The target is a bacterial protein, Phage-Barnase-EndoU-ColicinE5/D-RelE like nuclease 3 domain-containing protein, possibly just one domain of it.

Target sequence: MRGLEAALEETLRHPTLVIESRADALVRLNYRFHTQTRVGDKWLRVAVKYALEDTFVVTAYLTERPKIGRQVWPIK

Starting antibody Fv, heavy chain (HC) and light chain (LC), each numbered sequentially: VH: EVKLEESGGGLVQPGGSMKLSCAASGFTFSEYFMNWVRQSPEKGLEWVAEIRSKKGKGAIYYAESVKERFTILRDDSKSSVYLQMNSLRAEDTGIYYCSRINHDPYPDQSYGMDVWGAGTTVTVSS VL: DIQMTQSPTSLSASVGETVTITCRTSENVDNDLTWYQQKQGKSPQVLVYNAKNLEDGVPSRFSGSGSGTQYSLKINSLQPEDFGTYYCQHTWDTPYTFGGGTKLEIK

Backbone model:
């Protein structure tokens, strides 16, 4: 629990990649690679919703690679 | 009951045109990505086109084999998706299915094409 | 385009046997992989989504496994209604390509 919380914060502060969600353009998927998790070396995806009057974290979970989508950051 | 129903298939000569329709009911159509998939004995199942929801910016994608000949359209007010097929070829012959893709933006996962119509047959033959 | 190699192309088995169908992808699809069953004259139906999750209403004798570029569908204790054609598909990115199918026939 505490390890996930620190990884989530690090991913939000220092993402290496940000992708616009394919299903909802108001959702950004923040990615950062983490080594030595309980399930190995994984990408952490933190989904953030940018609603009209609120911005909030929707989900966070570990994945093997980032999703394909419109790259929001780094800017190309 | 969640349902998709295709129509508009039939016999057409090479170089001809045809418009397929798919009527949806029993779900909030405007929130789903809609797809056309075709099937033939020679090629099996072949994805043809996708049109995404308004939240997905209405993005449209085509298989390379049909690009510039086919146009996918949706009308959310009629809960319908269409496939306009032009410059038809013999290899376009098959059963055309309408399907919805169940895509969850949280956590941005696809649950595959969970609902399919019964299909409509297109035969391109001289 | 991501290539989907499904094996075997056809399979004969008896009621009560256990069978495994495999799907290899040319690149990592991160479990965005779905197994479909198609019975003669019908449209495909989802069995397993996200590589491992059983669709509601599908019998527990079906199971999916795998990750990365290697995926499997296992059918324990085959029943008469399980005969038909099975397809894998990825939905990682367009085009959403299908495997070539596996026809499962009664022995």

All structures and binding effects here are computed, not measured, and may be mistaken.

The first mutant is HC F33R, in CDR-H1, where the phenylalanine rests against target A23. It scores below the starting design, which remains the reference. The arginine cannot be placed with confidence, so any explanation is tentative, but a positive charge may be unwelcome so near target R22.

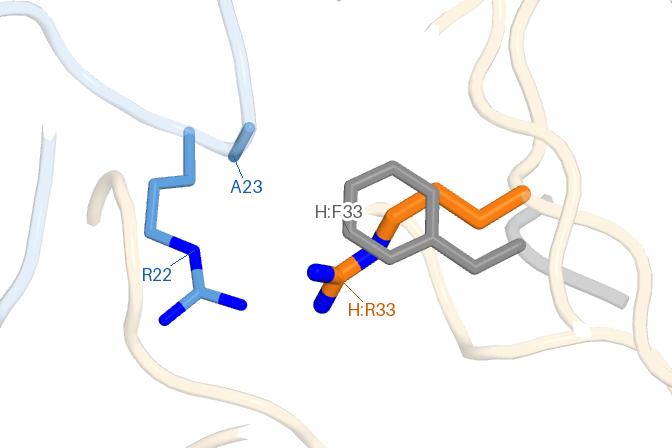
HC F33R beside target R22 and A23, with the old side chain gray, the new one orange and target residues blue. Only one of the repeated predictions is pictured each time, with dashes for its possible hydrogen bonds; the text follows the consensus of the predictions, so the two can differ.

The next mutant pairs HC K57R with HC D108N. K57, in CDR-H2, forms a salt bridge with target E20 and touches A25, with target R70 nearby. D108, in CDR-H3, hydrogen-bonds to target S21, packs against L29 and bonds to K67 through its own backbone. Computed binding goes up, and the pair enters the reference. HC R57 keeps the salt bridge and also lies against target E20. HC N108 contacts target S21, R22, L29 and K67 and bonds to the R22 backbone. Either substitution could be responsible.

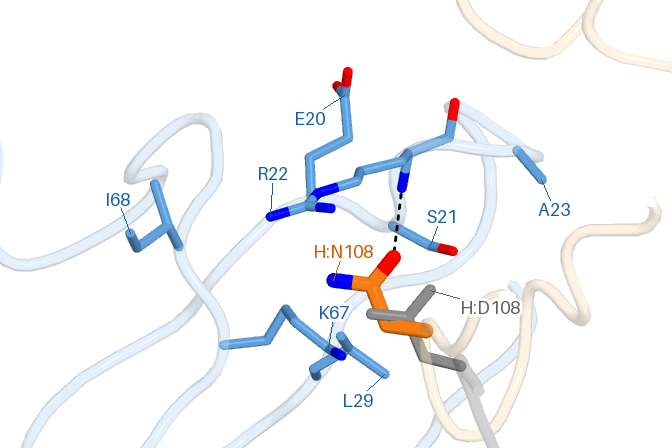
HC D108N among target S21, R22, L29 and K67.

HC N108D restores the aspartate while keeping HC R57, giving up the amide that sits against target S21 and R22. The prediction is essentially unchanged, and the reference keeps N108. The aspartate holds a similar place, bonding to target S21 and forming a salt bridge with R22. Since acid and amide do about equally well here, the preceding gain probably owes more to HC R57.

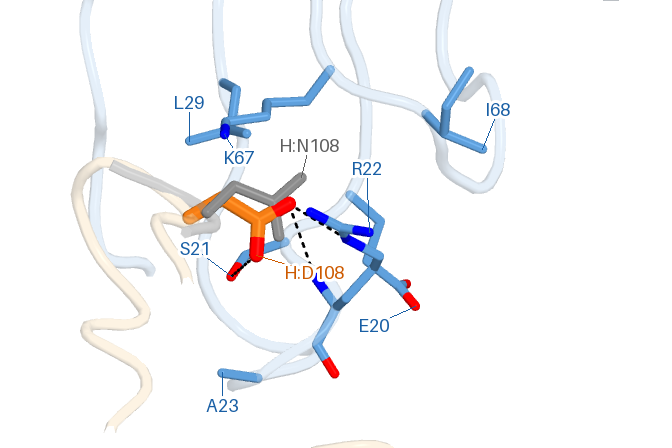
HC N108D near target S21, R22, L29 and K67.

HC Y106V is tried together with LC D93H. The CDR-H3 tyrosine lies on target V27 and V58, two nonpolar strand residues, and the CDR-L3 aspartate touches target I68. The calculation disfavors this mutant. LC H93 still meets target I68, while HC V106 leaves V27 and contacts A47, V58 and T59. Valine may be too short to cover the same surface, though the two substitutions cannot be separated.

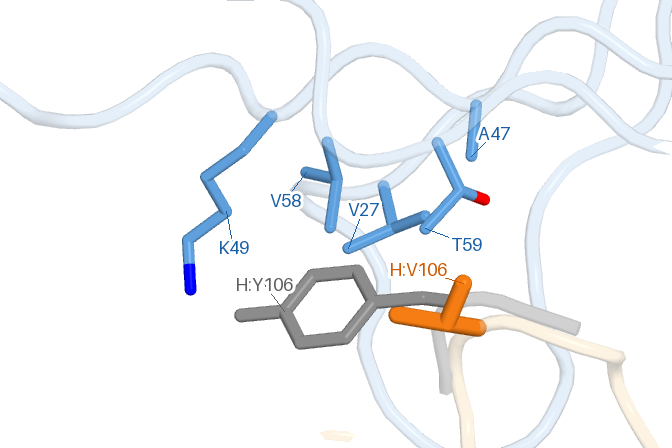
HC Y106V with target V27, A47, V58 and T59.

Two CDR-H2 substitutions follow, HC S53N and HC K55R. The serine only grazes target A23, and the lysine makes a backbone-to-backbone hydrogen bond with target A25. This mutant comes out ahead in the prediction and becomes the reference. HC N53 has no lasting target contact. HC R55 keeps the bond to A25, packs against D24 and adds a bond to the A23 backbone. Elsewhere, HC Y106 gains target A47 and HC P107 gains L29. A closer hold on the target's A23–A25 loop is a plausible reason, but neither substitution is tested alone.

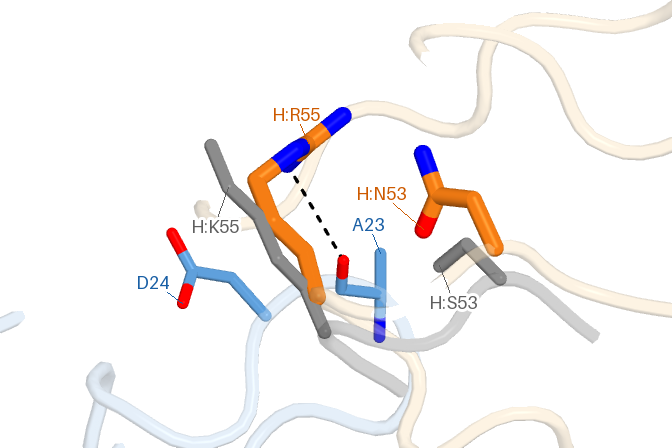
HC K55R and HC S53N beside target A23 and D24.

HC Y106F removes only the hydroxyl from the ring that now covers target V27, A47 and V58. Computed binding goes down sharply, and the tyrosine stays. Phenylalanine touches the same residues, so the contacts do not explain the loss. The hydroxyl bonds to target K49 in the starting design, which hints at a polar role, but that bond is not seen in the current reference.

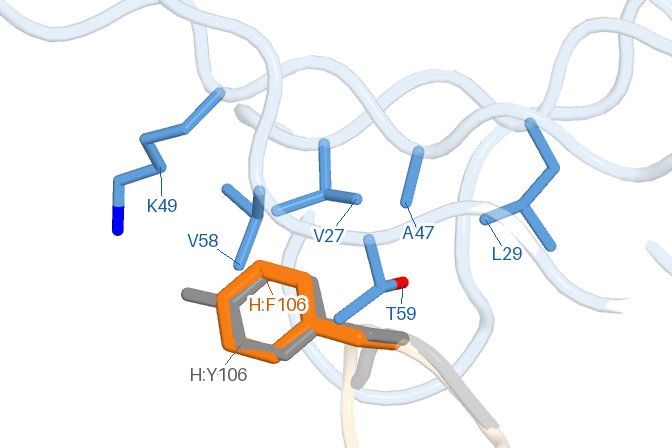
HC Y106F over target V27, A47 and V58, with K49 nearby.

HC Y106F is then combined with HC P107F. Next to the tyrosine's patch, the proline packs against target L29, R45 and K67 and bonds to R45 through its backbone. The double mutant scores far below the reference. HC F106 loses target A47 and makes a backbone bond to T59, while HC F107 trades the proline's partners for T59 and Y61. Proline may help shape the loop tip, but Y106F alone already carries a large penalty, so the cost of P107F is unknown.

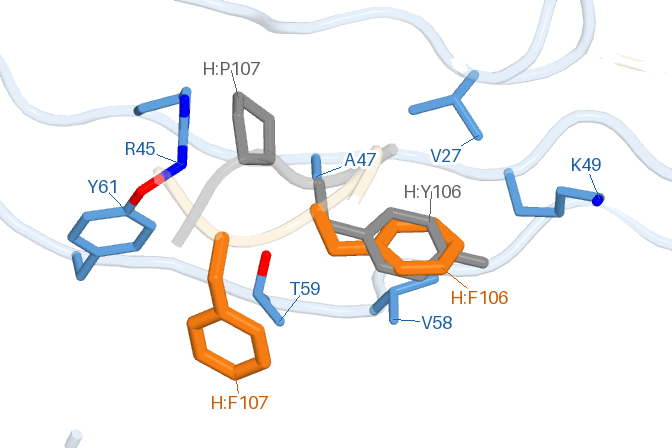
HC Y106F and HC P107F near target V27, R45, V58, T59 and Y61.

HC N108D is tried again on the current reference, where the asparagine has moved to hydrogen-bond with target R45 and T59 and pack against Y61. This time it is computed to be strongly unfavorable, and N108 is retained. The aspartate sits back by target S21, L29 and K67, while HC R55 loses its bond to A23 and HC P105 its bond to S21. The amide, which can both donate and accept hydrogen bonds, may support an arrangement that the acid cannot. A swap that is neutral in one background can thus be costly in another.

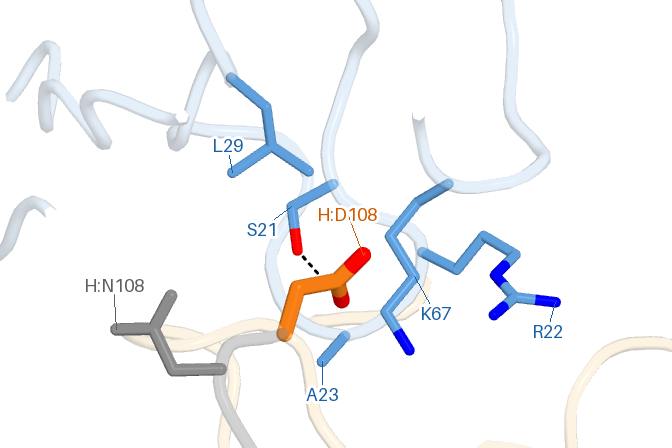
HC N108D, with the earlier binder overlaid on the new pose, near target S21, L29 and K67.

HC F33W enlarges the aromatic side chain that touches target A23. The mutant falls far behind in the prediction and is dropped. Tryptophan reaches both target R22 and A23, but HC R52 loses its packing and hydrogen bond with R22, and HC N108 leaves Y61. The larger ring seems to gain contact at the expense of other binder residues.

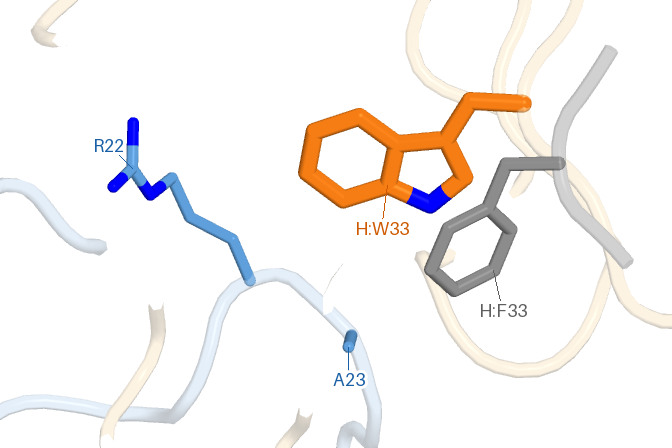
HC F33W against target R22 and A23.

HC H103E replaces a CDR-H3 histidine that now only brushes target A23. The calculation favors it, and it joins the reference. The glutamate packs against target R22 and A23 and forms a salt bridge with R22. HC F33 also reaches R22, and HC N53 now bonds to the A23 backbone, while HC R52 and R55 lose their bonds to the backbone of that stretch. Giving the target arginine a counter-charge from a little-used position is the likely benefit.

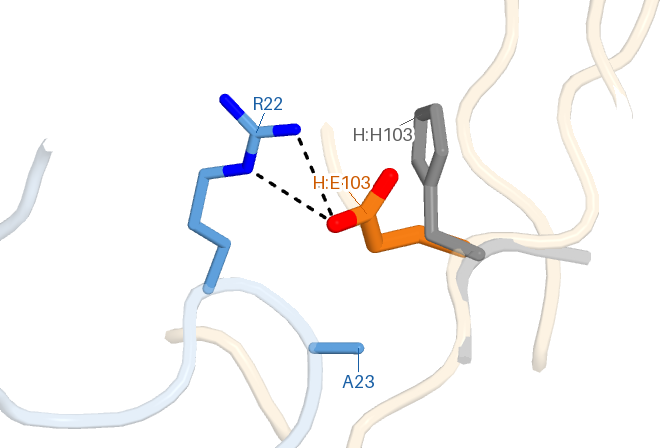
HC H103E next to target R22 and A23.

In CDR-L1, LC D30T alters an aspartate that hydrogen-bonds to target T63 and lies against E64. Computed binding holds about level, so the reference keeps D30. Threonine touches target R65 instead, suggesting that the aspartate's particular contacts are replaceable.

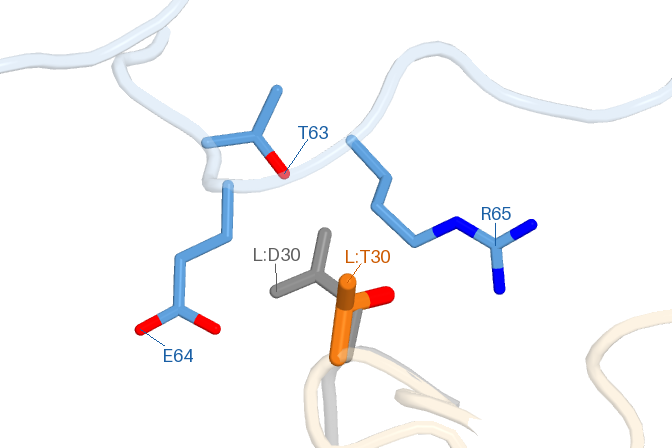
LC D30T near target T63, E64 and R65.

HC G56E adds a side chain in CDR-H2, where glycine skims the target loop from R22 to A25. It scores far below the reference and is not kept. No reliable pose emerges for the glutamate. There may be no room for it, its charge may repel target D24, or the turn may need glycine's flexibility.

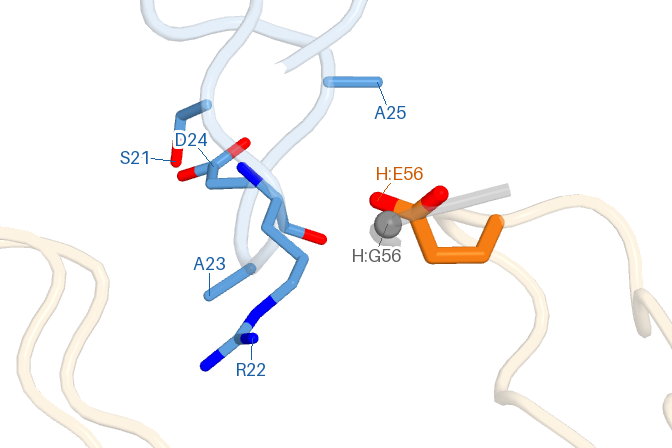
HC G56E along the target loop from S21 to A25.

HC R55H shortens a side chain that, in the current reference, packs against target D24 and forms a salt bridge with it, near target K49. The substitution is strongly disfavored by the calculation, and R55 stays. Histidine keeps only the backbone bond to target A25, and HC P107 loses L29 and R45. Being shorter and mostly neutral, histidine probably cannot engage D24 as a long basic side chain does.

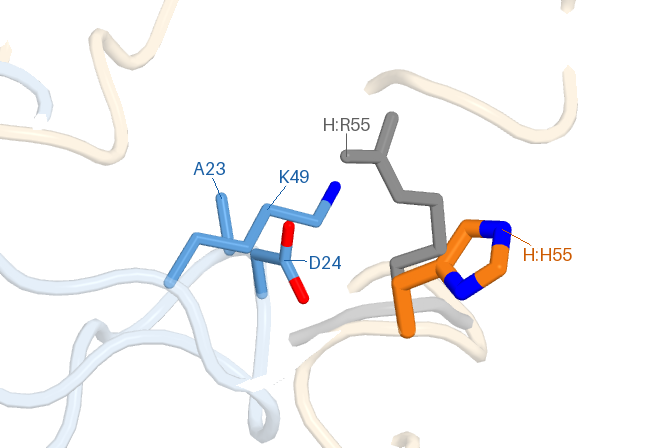
HC R55H with target A23, D24 and K49.

HC R52H replaces a CDR-H2 arginine that packs against target R22 despite their like charges. Computed binding goes down, leaving the reference as it is. Histidine still touches R22, but HC N108 shifts toward target S21 and R22, and HC P107 again loses L29 and R45. Any relief from repulsion appears to be outweighed by the rearrangement of CDR-H3.

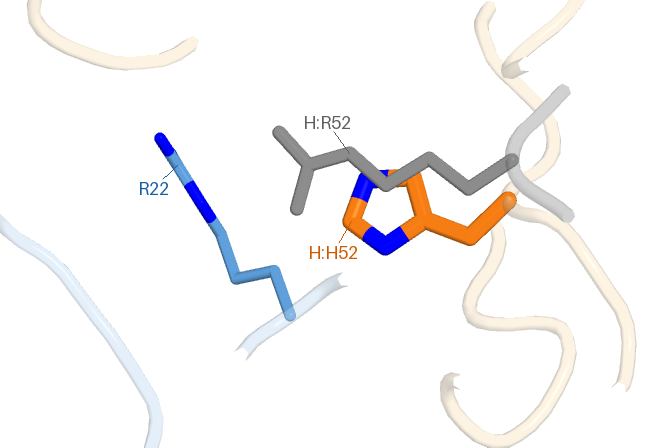
HC R52H beside target R22.

HC Q109I changes a CDR-H3 residue with no persistent target contact. It is computed to be favorable and is carried into the reference. Isoleucine makes no persistent contact either, and the only difference noted at the interface is the loss of the bond from LC D30 to target T63. The contacts do not account for the gain, though a branched nonpolar residue might steady the loop.

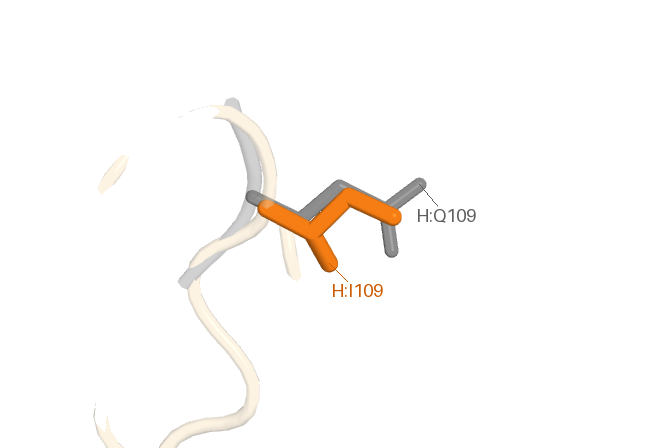
HC Q109I, with no target residue close enough to be drawn.

HC R55K is paired with HC Y106N, changing both the arginine that bridges to target D24 and the tyrosine over V27, A47 and V58. The mutant comes out behind in the prediction, and neither substitution is adopted. Lysine still touches target D24 and keeps the backbone bond to A25, but the salt bridge is gone. Asparagine reaches only V58. HC N53 also loses target A23, and HC R57 no longer packs on E20. Either substitution could explain the decline.

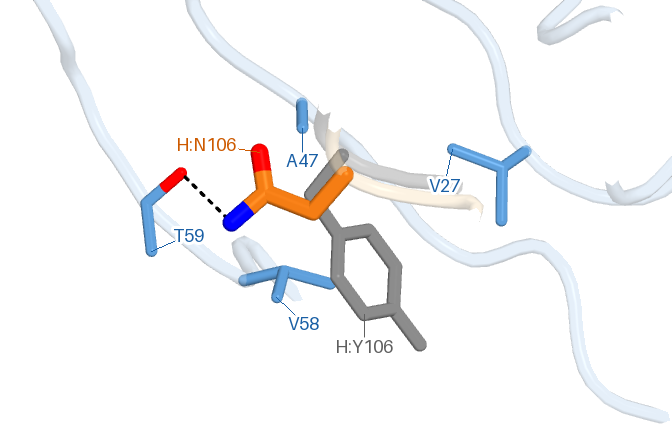
HC Y106N near target V27, A47, V58 and T59.

LC W92F shrinks the CDR-L3 ring that lies along target R65, P66, K67 and I68, at a position whose backbone bonds to target R22. It scores about even with the reference, which retains tryptophan. Phenylalanine loses P66 but keeps the rest, and LC D30 gains a salt bridge with target K67. The smaller ring appears to cover enough of this loop.

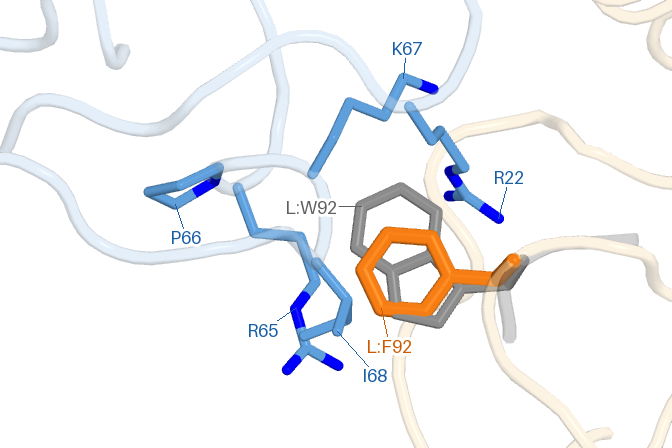
LC W92F with target R22 and R65 through I68.

The best design overall carries HC S53N, K55R, K57R, H103E, D108N and Q109I, with the LC unchanged. It scores far above the starting design, and its interface is predicted with confidence.

Final sequence: VH: EVKLEESGGGLVQPGGSMKLSCAASGFTFSEYFMNWVRQSPEKGLEWVAEIRNKRGRGAIYYAESVKERFTILRDDSKSSVYLQMNSLRAEDTGIYYCSRINEDPYPNISYGMDVWGAGTTVTVSS VL: DIQMTQSPTSLSASVGETVTITCRTSENVDNDLTWYQQKQGKSPQVLVYNAKNLEDGVPSRFSGSGSGTQYSLKINSLQPEDFGTYYCQHTWDTPYTFGGGTKLEIK

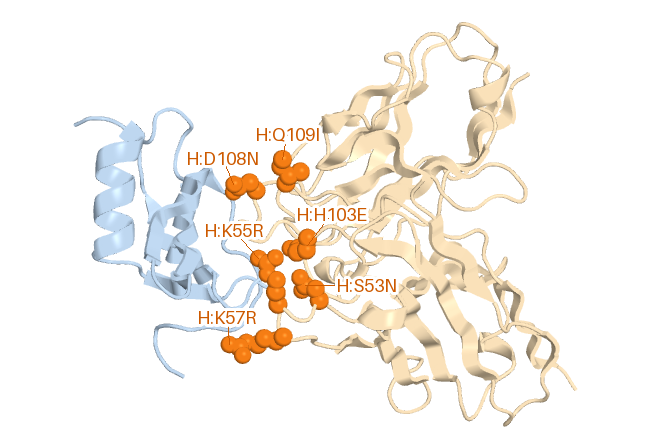
The final complex, with the target pale blue, the binder pale orange and side chains that differ from the start as orange spheres.

The predictions favor a binder that surrounds the target's E20–A25 loop and matches its charges: glutamate at HC 103 for target R22, and arginines at HC 55 and 57 for target D24 and E20. Backbone hydrogen bonds from HC 55, HC 56, HC 105 and LC 92 hold the same loop. Around it, the calculation prefers phenylalanine at HC 33, glycine at HC 56 and arginine at HC 52, even beside a like charge. It disfavors arginine or tryptophan at HC 33, glutamate at HC 56 and histidine at HC 52 or 55.

On the target's strands, the favored arrangement puts HC Y106 over V27, A47 and V58, HC P107 against L29 and R45, and HC N108 at R45, T59 and Y61. Every mutant lacking that tyrosine falls behind, even the one that removes only its hydroxyl, and aspartate at HC 108 is best avoided once the asparagine occupies this site. Isoleucine at HC 109 is favored without a direct contact.

The LC covers the target's E64–I68 loop, with LC E27 and D32 paired to target R65 and K67, although neither acid is varied. The predictions are more tolerant on this side, accepting aspartate or threonine at LC 30 and either tryptophan or phenylalanine at LC 92.